Engineer: What is the target?

Analyst: It is a bacterial protein annotated as ribose-5-phosphate isomerase, possibly a single domain of it. The binder is a 90-residue minibinder.

Engineer: The target sequence is: MGAKPRKRTTADAPVRHGHHHVYVIRLDGAVVSHKSFRDANPQHHLLKACVYVGMTGLTPEERFRQHKRGYKSGKYVQQYGERLLPHLYDRYNPMTYREAVLREKRLTAHLRSLGFGVWQN

The starting binder is: QLTLVEKAYKLFKKIKKAYEKKFGKKPSRKVQRRLRIAIVREYAKINGEDYEPPEDYDESEDSEALRQFISDFISENPDEFRRLLRRRRQ

Where do they meet?

Analyst: The site combines a helical stretch of the target around Ala30, Ser33 and Arg38, a loop carrying His44, His45, Leu46 and Leu47, and charged residues including Asp28, Glu82 and Arg83. The binder covers it mainly with its first two helices and the loop after them. All structures and binding changes here are computed, with nothing measured in a laboratory.

Engineer: Each step alters the binder's parent sequence, the best so far. What does Pro54→Phe + Glu55→Arg do?

Analyst: It is predicted to diminish binding. In the binder's loop, Pro54 only grazes target Arg26, while Glu55 forms a salt bridge with target Arg83. Neither replacement finds a lasting contact. Putting a positive charge where an acid paired with arginine plausibly explains the loss.

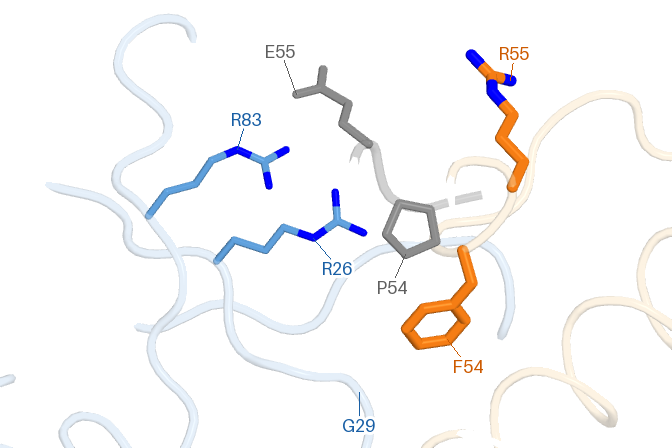
Pro54→Phe + Glu55→Arg near target Arg26, Gly29 and Arg83, with old side chains gray, new ones orange and target residues blue. Here and below, any dashes link polar atoms that lie close in one sampled model; some don't hold up in repeat predictions, and the text doesn't count them.

Engineer: And Leu4→Val + Arg33→Tyr + Pro54→Glu?

Analyst: The calculation disfavors it. In the parent, Leu4 of the first helix rests against target Leu46, and Arg33 and Pro54 brush target Glu82 and Arg26, respectively. The variant cannot be placed reliably. Valine's shorter reach may weaken the hydrophobic contact, but that is inference.

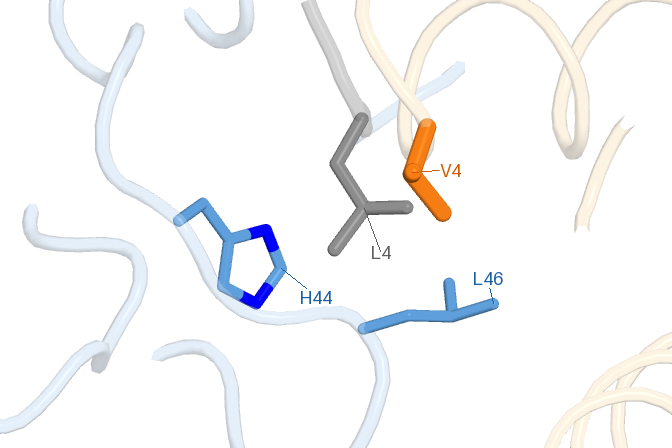
Leu4→Val beside target His44 and Leu46.

Engineer: What about Glu6→Asp + Val40→Leu + Leu85→Phe?

Analyst: This is predicted to boost binding, and it becomes the parent sequence. Asp6 keeps the salt bridge to target Arg38 without Glu6's closeness to the like-charged target Asp39. In the second helix, Leu40 settles against target Leu46 and Leu47, which valine hardly reached. Position 85 has no stable target contact before or after. Less repulsion and fuller hydrophobic contact could both contribute.

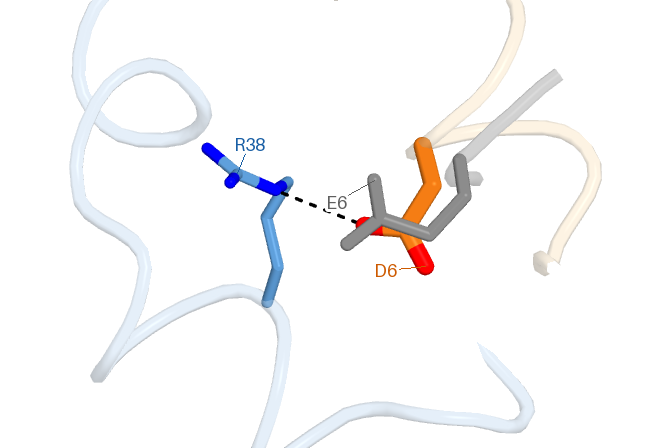
Glu6→Asp beside target Arg38.

Engineer: How does Arg33→Asn + Tyr51→Ser fare?

Analyst: It is strongly disfavored by the calculation. In this parent, binder Arg33 forms a salt bridge with target Glu82, and the loop's Tyr51 lies against target Leu47. The variant's position is uncertain, but asparagine has no charge and serine has no ring, so both interactions are probably sacrificed.

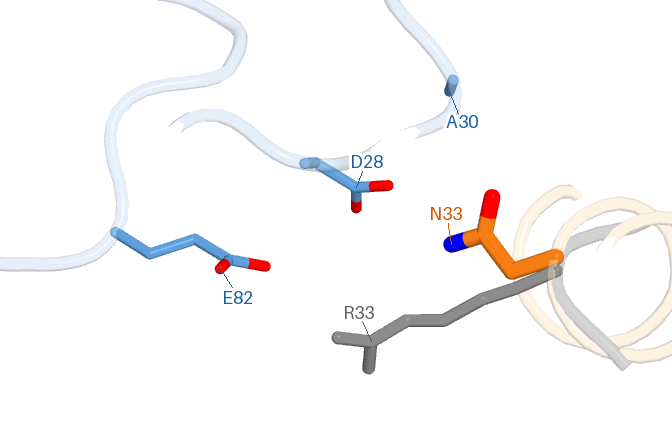
Arg33→Asn near target Asp28, Ala30 and Glu82, with the variant overlaid on the earlier design's pose.

Engineer: What happens with Arg29→Met + Arg36→Tyr + Glu55→Lys?

Analyst: Predicted binding diminishes. Met29 reaches target Tyr80, where arginine only skimmed target Asp28. Tyr36 trades a salt bridge to Asp28 and contact with target Ala30 for a seat against target Gly29 and Val32. Lys55 gives up the salt bridge to target Arg83, and binder Glu49 loses a hydrogen bond to target His45. The polar losses may outweigh the new contacts, though no substitution is isolated.

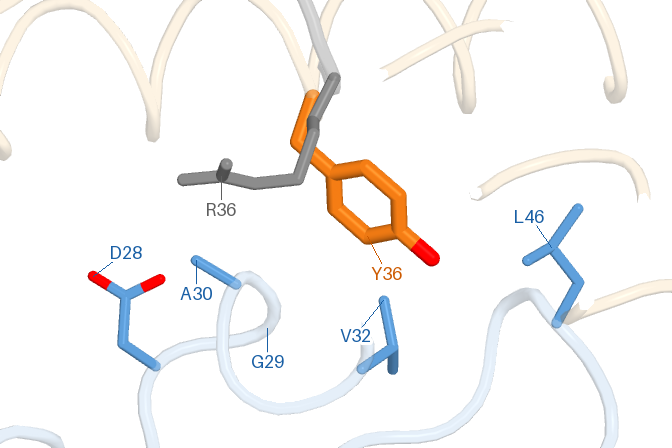
Arg36→Tyr among target Asp28, Gly29, Ala30, Val32 and Leu46.

Engineer: And Arg36→Tyr + Leu40→Val + Pro78→Ala?

Analyst: A large boost in binding is predicted, making this the new parent sequence. Tyr36 again leaves target Asp28 for Gly29 and Val32, where glycine's lack of a side chain should let a flat ring approach closely. Val40 keeps target Leu46 but releases Leu47. Position 78, in the third helix, stays out of contact, though alanine generally suits helices better than proline. Elsewhere, binder Phe12 meets target Ala30, and binder Lys16 hydrogen-bonds to target Ser33. The same tyrosine appears in the preceding step, so its companions evidently matter.

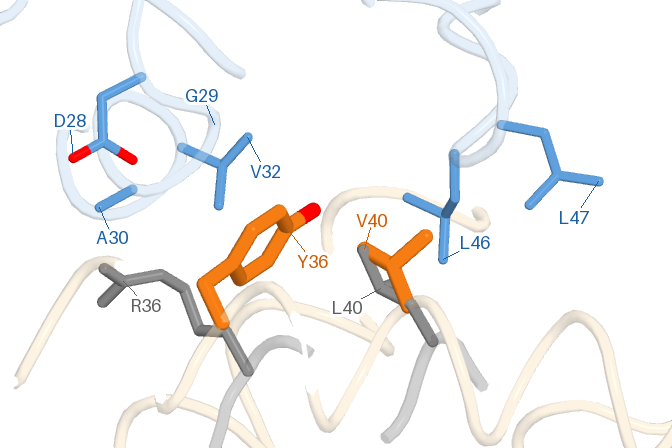
Arg36→Tyr + Leu40→Val near target Asp28, Gly29, Ala30, Val32, Leu46 and Leu47.

Engineer: What does Tyr36→Phe + Phe85→Ile do?

Analyst: The calculation disfavors it heavily. In the parent, Tyr36 covers target Gly29 and Val32, and Phe85 now touches target Leu46. No dependable arrangement emerges for the variant. Either the missing hydroxyl at 36 or the missing ring at 85 could matter, and the contacts cannot say which.

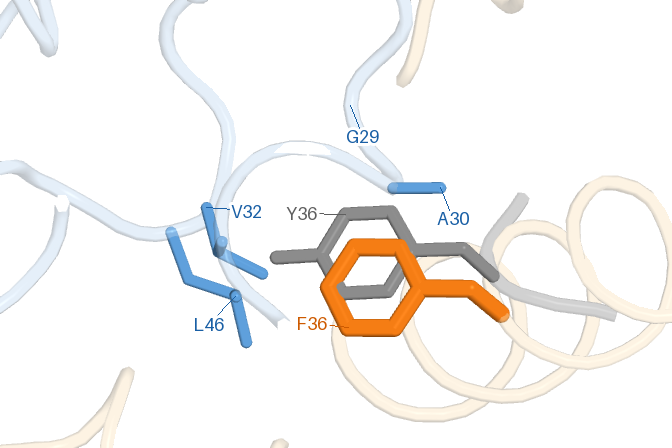
Tyr36→Phe near target Gly29, Ala30, Val32 and Leu46.

Engineer: How about Ile15→Met + Arg29→Gln?

Analyst: It is favored by the calculation and carried forward as the parent sequence. Arg29, in the second helix, has by now a salt bridge to target Asp28 and lies against target Gln79 and Tyr80. Gln29 drops the bridge, stays against those residues, and hydrogen-bonds to Gln79, including its backbone. An amide can both donate and accept hydrogen bonds, which seems to suit this loop. Position 15 makes no lasting target contact either way, although an effect within the binder remains possible.

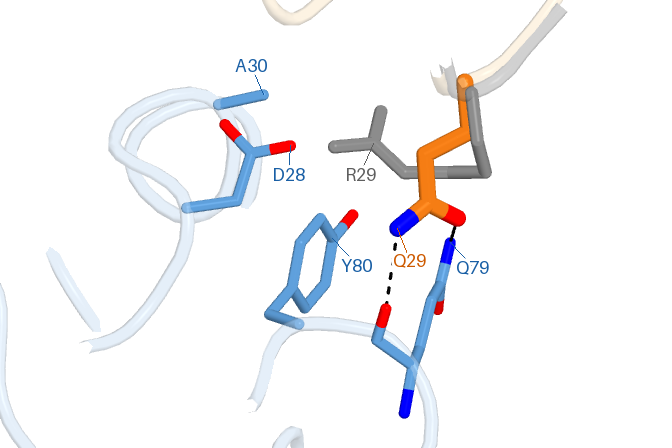
Arg29→Gln near target Asp28, Ala30, Gln79 and Tyr80.

Engineer: And Phe12→Lys + Tyr36→Gln + Asp56→Lys?

Analyst: That is predicted to diminish binding sharply. Lys12 loses phenylalanine's contact with target Ala30 and just skims Ser33. Gln36 replaces the ring's fit against target Gly29 and Val32 with a hydrogen bond to the Gly29 backbone. Lys56 swaps a salt bridge with target Arg26 for bridges to Asp28 and Glu82, while binder Lys16 and Gln29 lose hydrogen bonds. The new polar contacts apparently cannot make up for the lost aromatic surface and those bonds.

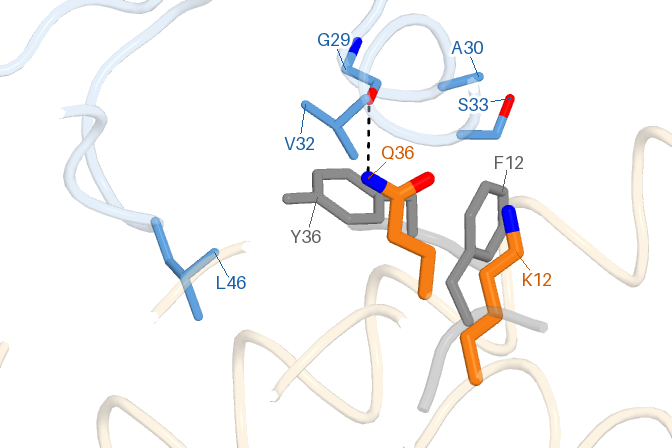
Tyr36→Gln + Phe12→Lys near target Gly29, Ala30, Val32, Ser33 and Leu46.

Engineer: What about Asp6→Gln + Phe12→Ile + Gln29→Arg?

Analyst: Predicted binding falls steeply. Neutral Gln6 loses the salt bridge to target Arg38. Ile12 leaves target Ala30 and only brushes Val32 and Ser33. Arg29 still touches target Gln79, but without the hydrogen bonds or the contact with Tyr80. Each substitution removes something, so the blame cannot be divided.

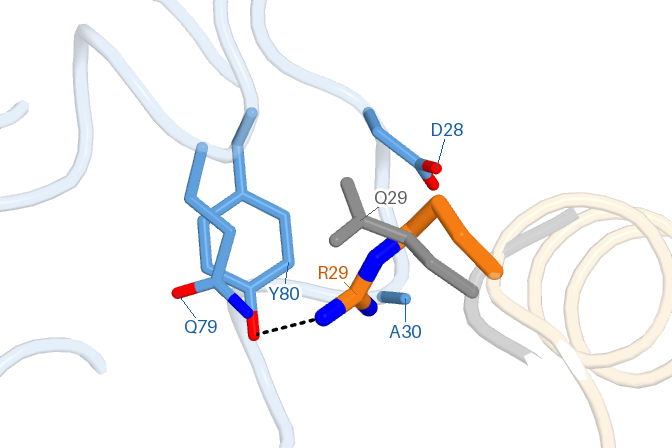
Gln29→Arg near target Asp28, Ala30, Gln79 and Tyr80.

Engineer: How does Leu4→Thr + Gln29→Ile + Val40→Ile compare?

Analyst: It is markedly disfavored. Thr4 scarcely reaches target His44 and Leu46, whereas leucine sat against Leu46. Ile29, whose side chain cannot hydrogen-bond, loses target Gln79 and Tyr80 altogether. Ile40 preserves valine's contact with Leu46, making positions 4 and 29 the likelier causes.

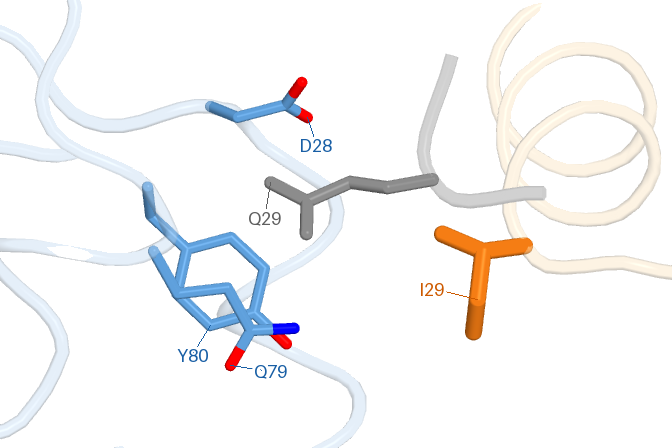
Gln29→Ile near target Asp28, Gln79 and Tyr80.

Engineer: And Tyr36→Leu + Glu49→Val + Asp50→Val?

Analyst: The calculation goes strongly against it. In the parent, Tyr36 lies over target Gly29 and Val32, Glu49 leans on target Leu47, and Asp50 grazes that same leucine. The variant has no trustworthy placement. Leucine may fit less well than a flat ring, and adjacent valines might reshape the binder's loop, but both ideas are conjecture.

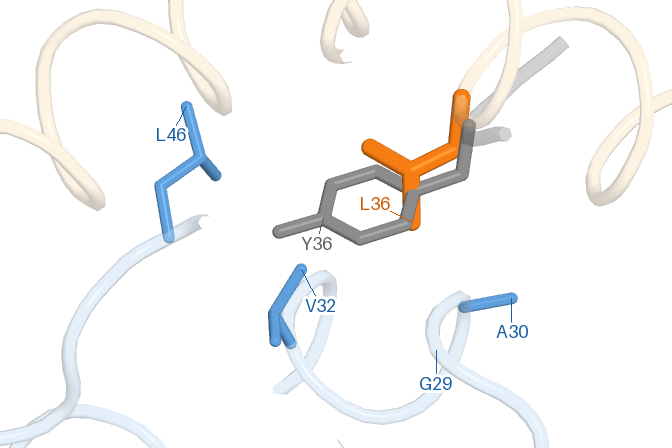
Tyr36→Leu near target Gly29, Ala30, Val32 and Leu46.

Engineer: What does Thr3→Trp + Leu4→Asn + Asp50→Met do?

Analyst: It is predicted to diminish binding greatly. Trp3 meets target His45 in place of threonine's partner, Pro42. Asn4 keeps only a glancing contact with target Leu46, and position 50 remains marginal to Leu47. Valine, threonine and asparagine at position 4 all appear in disfavored variants, suggesting that leucine's nonpolar reach matters, though none is changed alone.

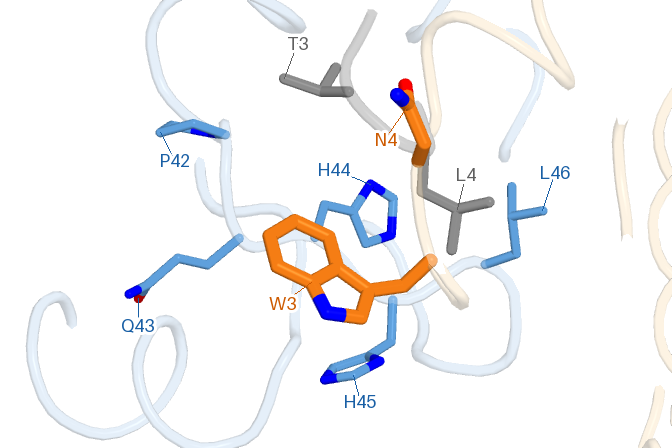
Leu4→Asn + Thr3→Trp beside target Pro42, Gln43, His44, His45 and Leu46.

Engineer: What about Tyr9→Thr + Arg33→Asn?

Analyst: This pair is heavily disfavored by the calculation. Tyr9, in the first helix, spans target Ser33 and Arg38. Thr9 retains Arg38 and hydrogen-bonds to the target's Val32 backbone, but leaves Ser33. Asn33 stays against target Asp28 and loses the Glu82 salt bridge, while also ending a like-charge approach to target Arg26. Binder Lys16 and Gln29 lose hydrogen bonds too, so the smaller side chains may unsettle the wider fit.

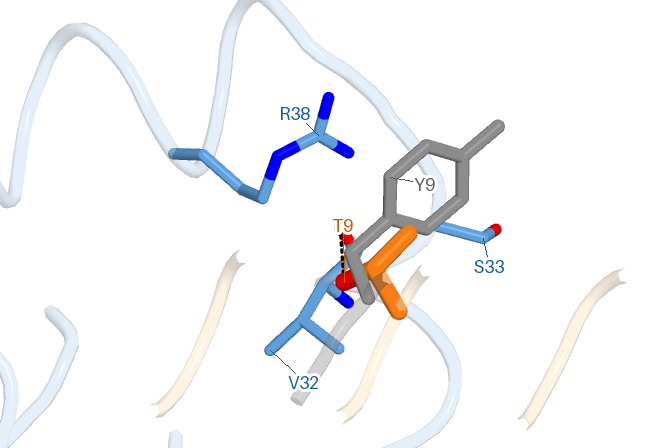
Tyr9→Thr near target Val32, Ser33 and Arg38.

Engineer: And Tyr43→Ile + Glu49→Leu + Glu55→Arg?

Analyst: Binding is predicted to diminish a great deal. The parent's Tyr43, in the second helix, covers target Leu46 and Leu47, with Glu49 also against Leu47 and Glu55 now only just reaching target Arg83. The model cannot position the variant with confidence. Isoleucine is hydrophobic, but may lack the breadth to cover both leucines.

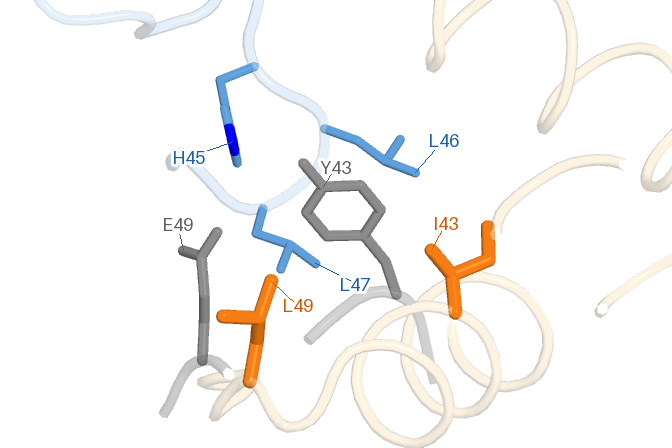
Tyr43→Ile + Glu49→Leu near target His45, Leu46 and Leu47.

Engineer: How does Phe12→Val + Tyr43→Lys fare?

Analyst: The calculation disfavors it by a wide margin. It removes the binder's ring against target Ala30 and the one against target Leu46 and Leu47, and the resulting complex is too uncertain to read. Valine is probably too short, and lysine would bring charge to a nonpolar patch.

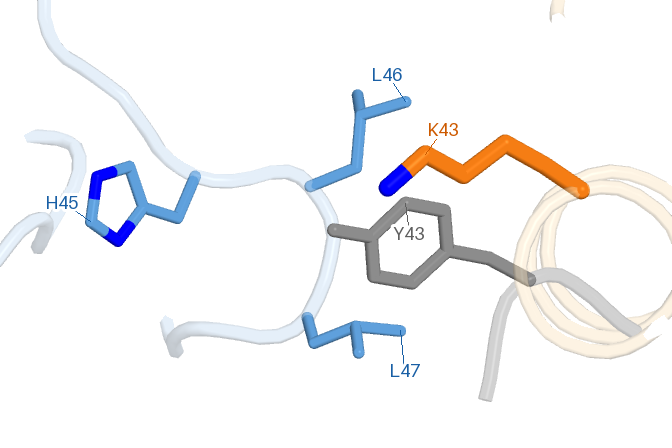
Tyr43→Lys near target His45, Leu46 and Leu47.

Engineer: And Val40→Leu + Tyr43→Asp + Tyr51→Arg?

Analyst: A large drop in binding is predicted. In the parent, Val40 touches target Leu46, Tyr51 touches Leu47, and Tyr43 touches both. The variant's placement is again unresolved. Leu40 appears in an earlier favored step, so suspicion falls more on exchanging the tyrosines for charged residues beside those leucines.

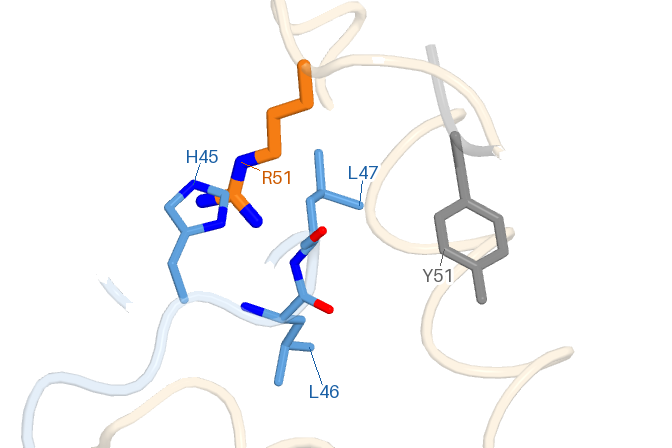
Tyr51→Arg near target His45, Leu46 and Leu47, with the variant overlaid on the earlier design's pose.

Engineer: Which design comes out best overall?

Analyst: The parent sequence established by Ile15→Met + Arg29→Gln. Relative to the start it carries Glu6→Asp + Ile15→Met + Arg29→Gln + Arg36→Tyr + Pro78→Ala + Leu85→Phe, with position 40 back at valine. Its predicted binding is far better, and its interface is modelled with confidence.

Its sequence is: QLTLVDKAYKLFKKMKKAYEKKFGKKPSQKVQRRLYIAIVREYAKINGEDYEPPEDYDESEDSEALRQFISDFISENADEFRRLFRRRRQ

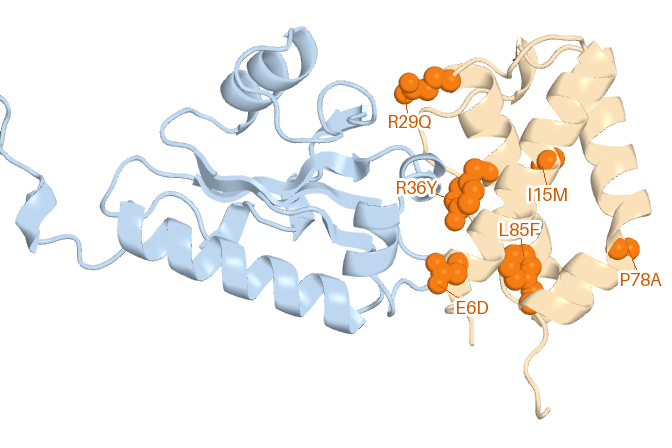
The whole final complex, with the target pale blue, the binder pale orange and side chains that differ from the start as orange spheres.

Engineer: So what does this target want from a binder?

Analyst: The predictions favor nonpolar cover for target Leu46 and Leu47, supplied by binder Leu4, Ala8, Val40, Tyr43, Tyr51 and Phe85. Along the target's helical stretch they favor aromatic rings: binder Tyr9 against Ser33 and Arg38, Phe12 against Ala30, and Tyr36 against Gly29 and Val32.

Around these, they favor matched polar partners: binder Asp6 for target Arg38, Arg33 for target Glu82, Lys16 for target Ser33, and a glutamine at 29 for target Gln79. They disfavor variants that shorten Leu4, replace the aromatic residues, put charge at 43 or 51, or make position 55 positive near target Arg83. Extra salt bridges do not guarantee better predicted binding, and because every step combines substitutions, each single-position preference remains an inference.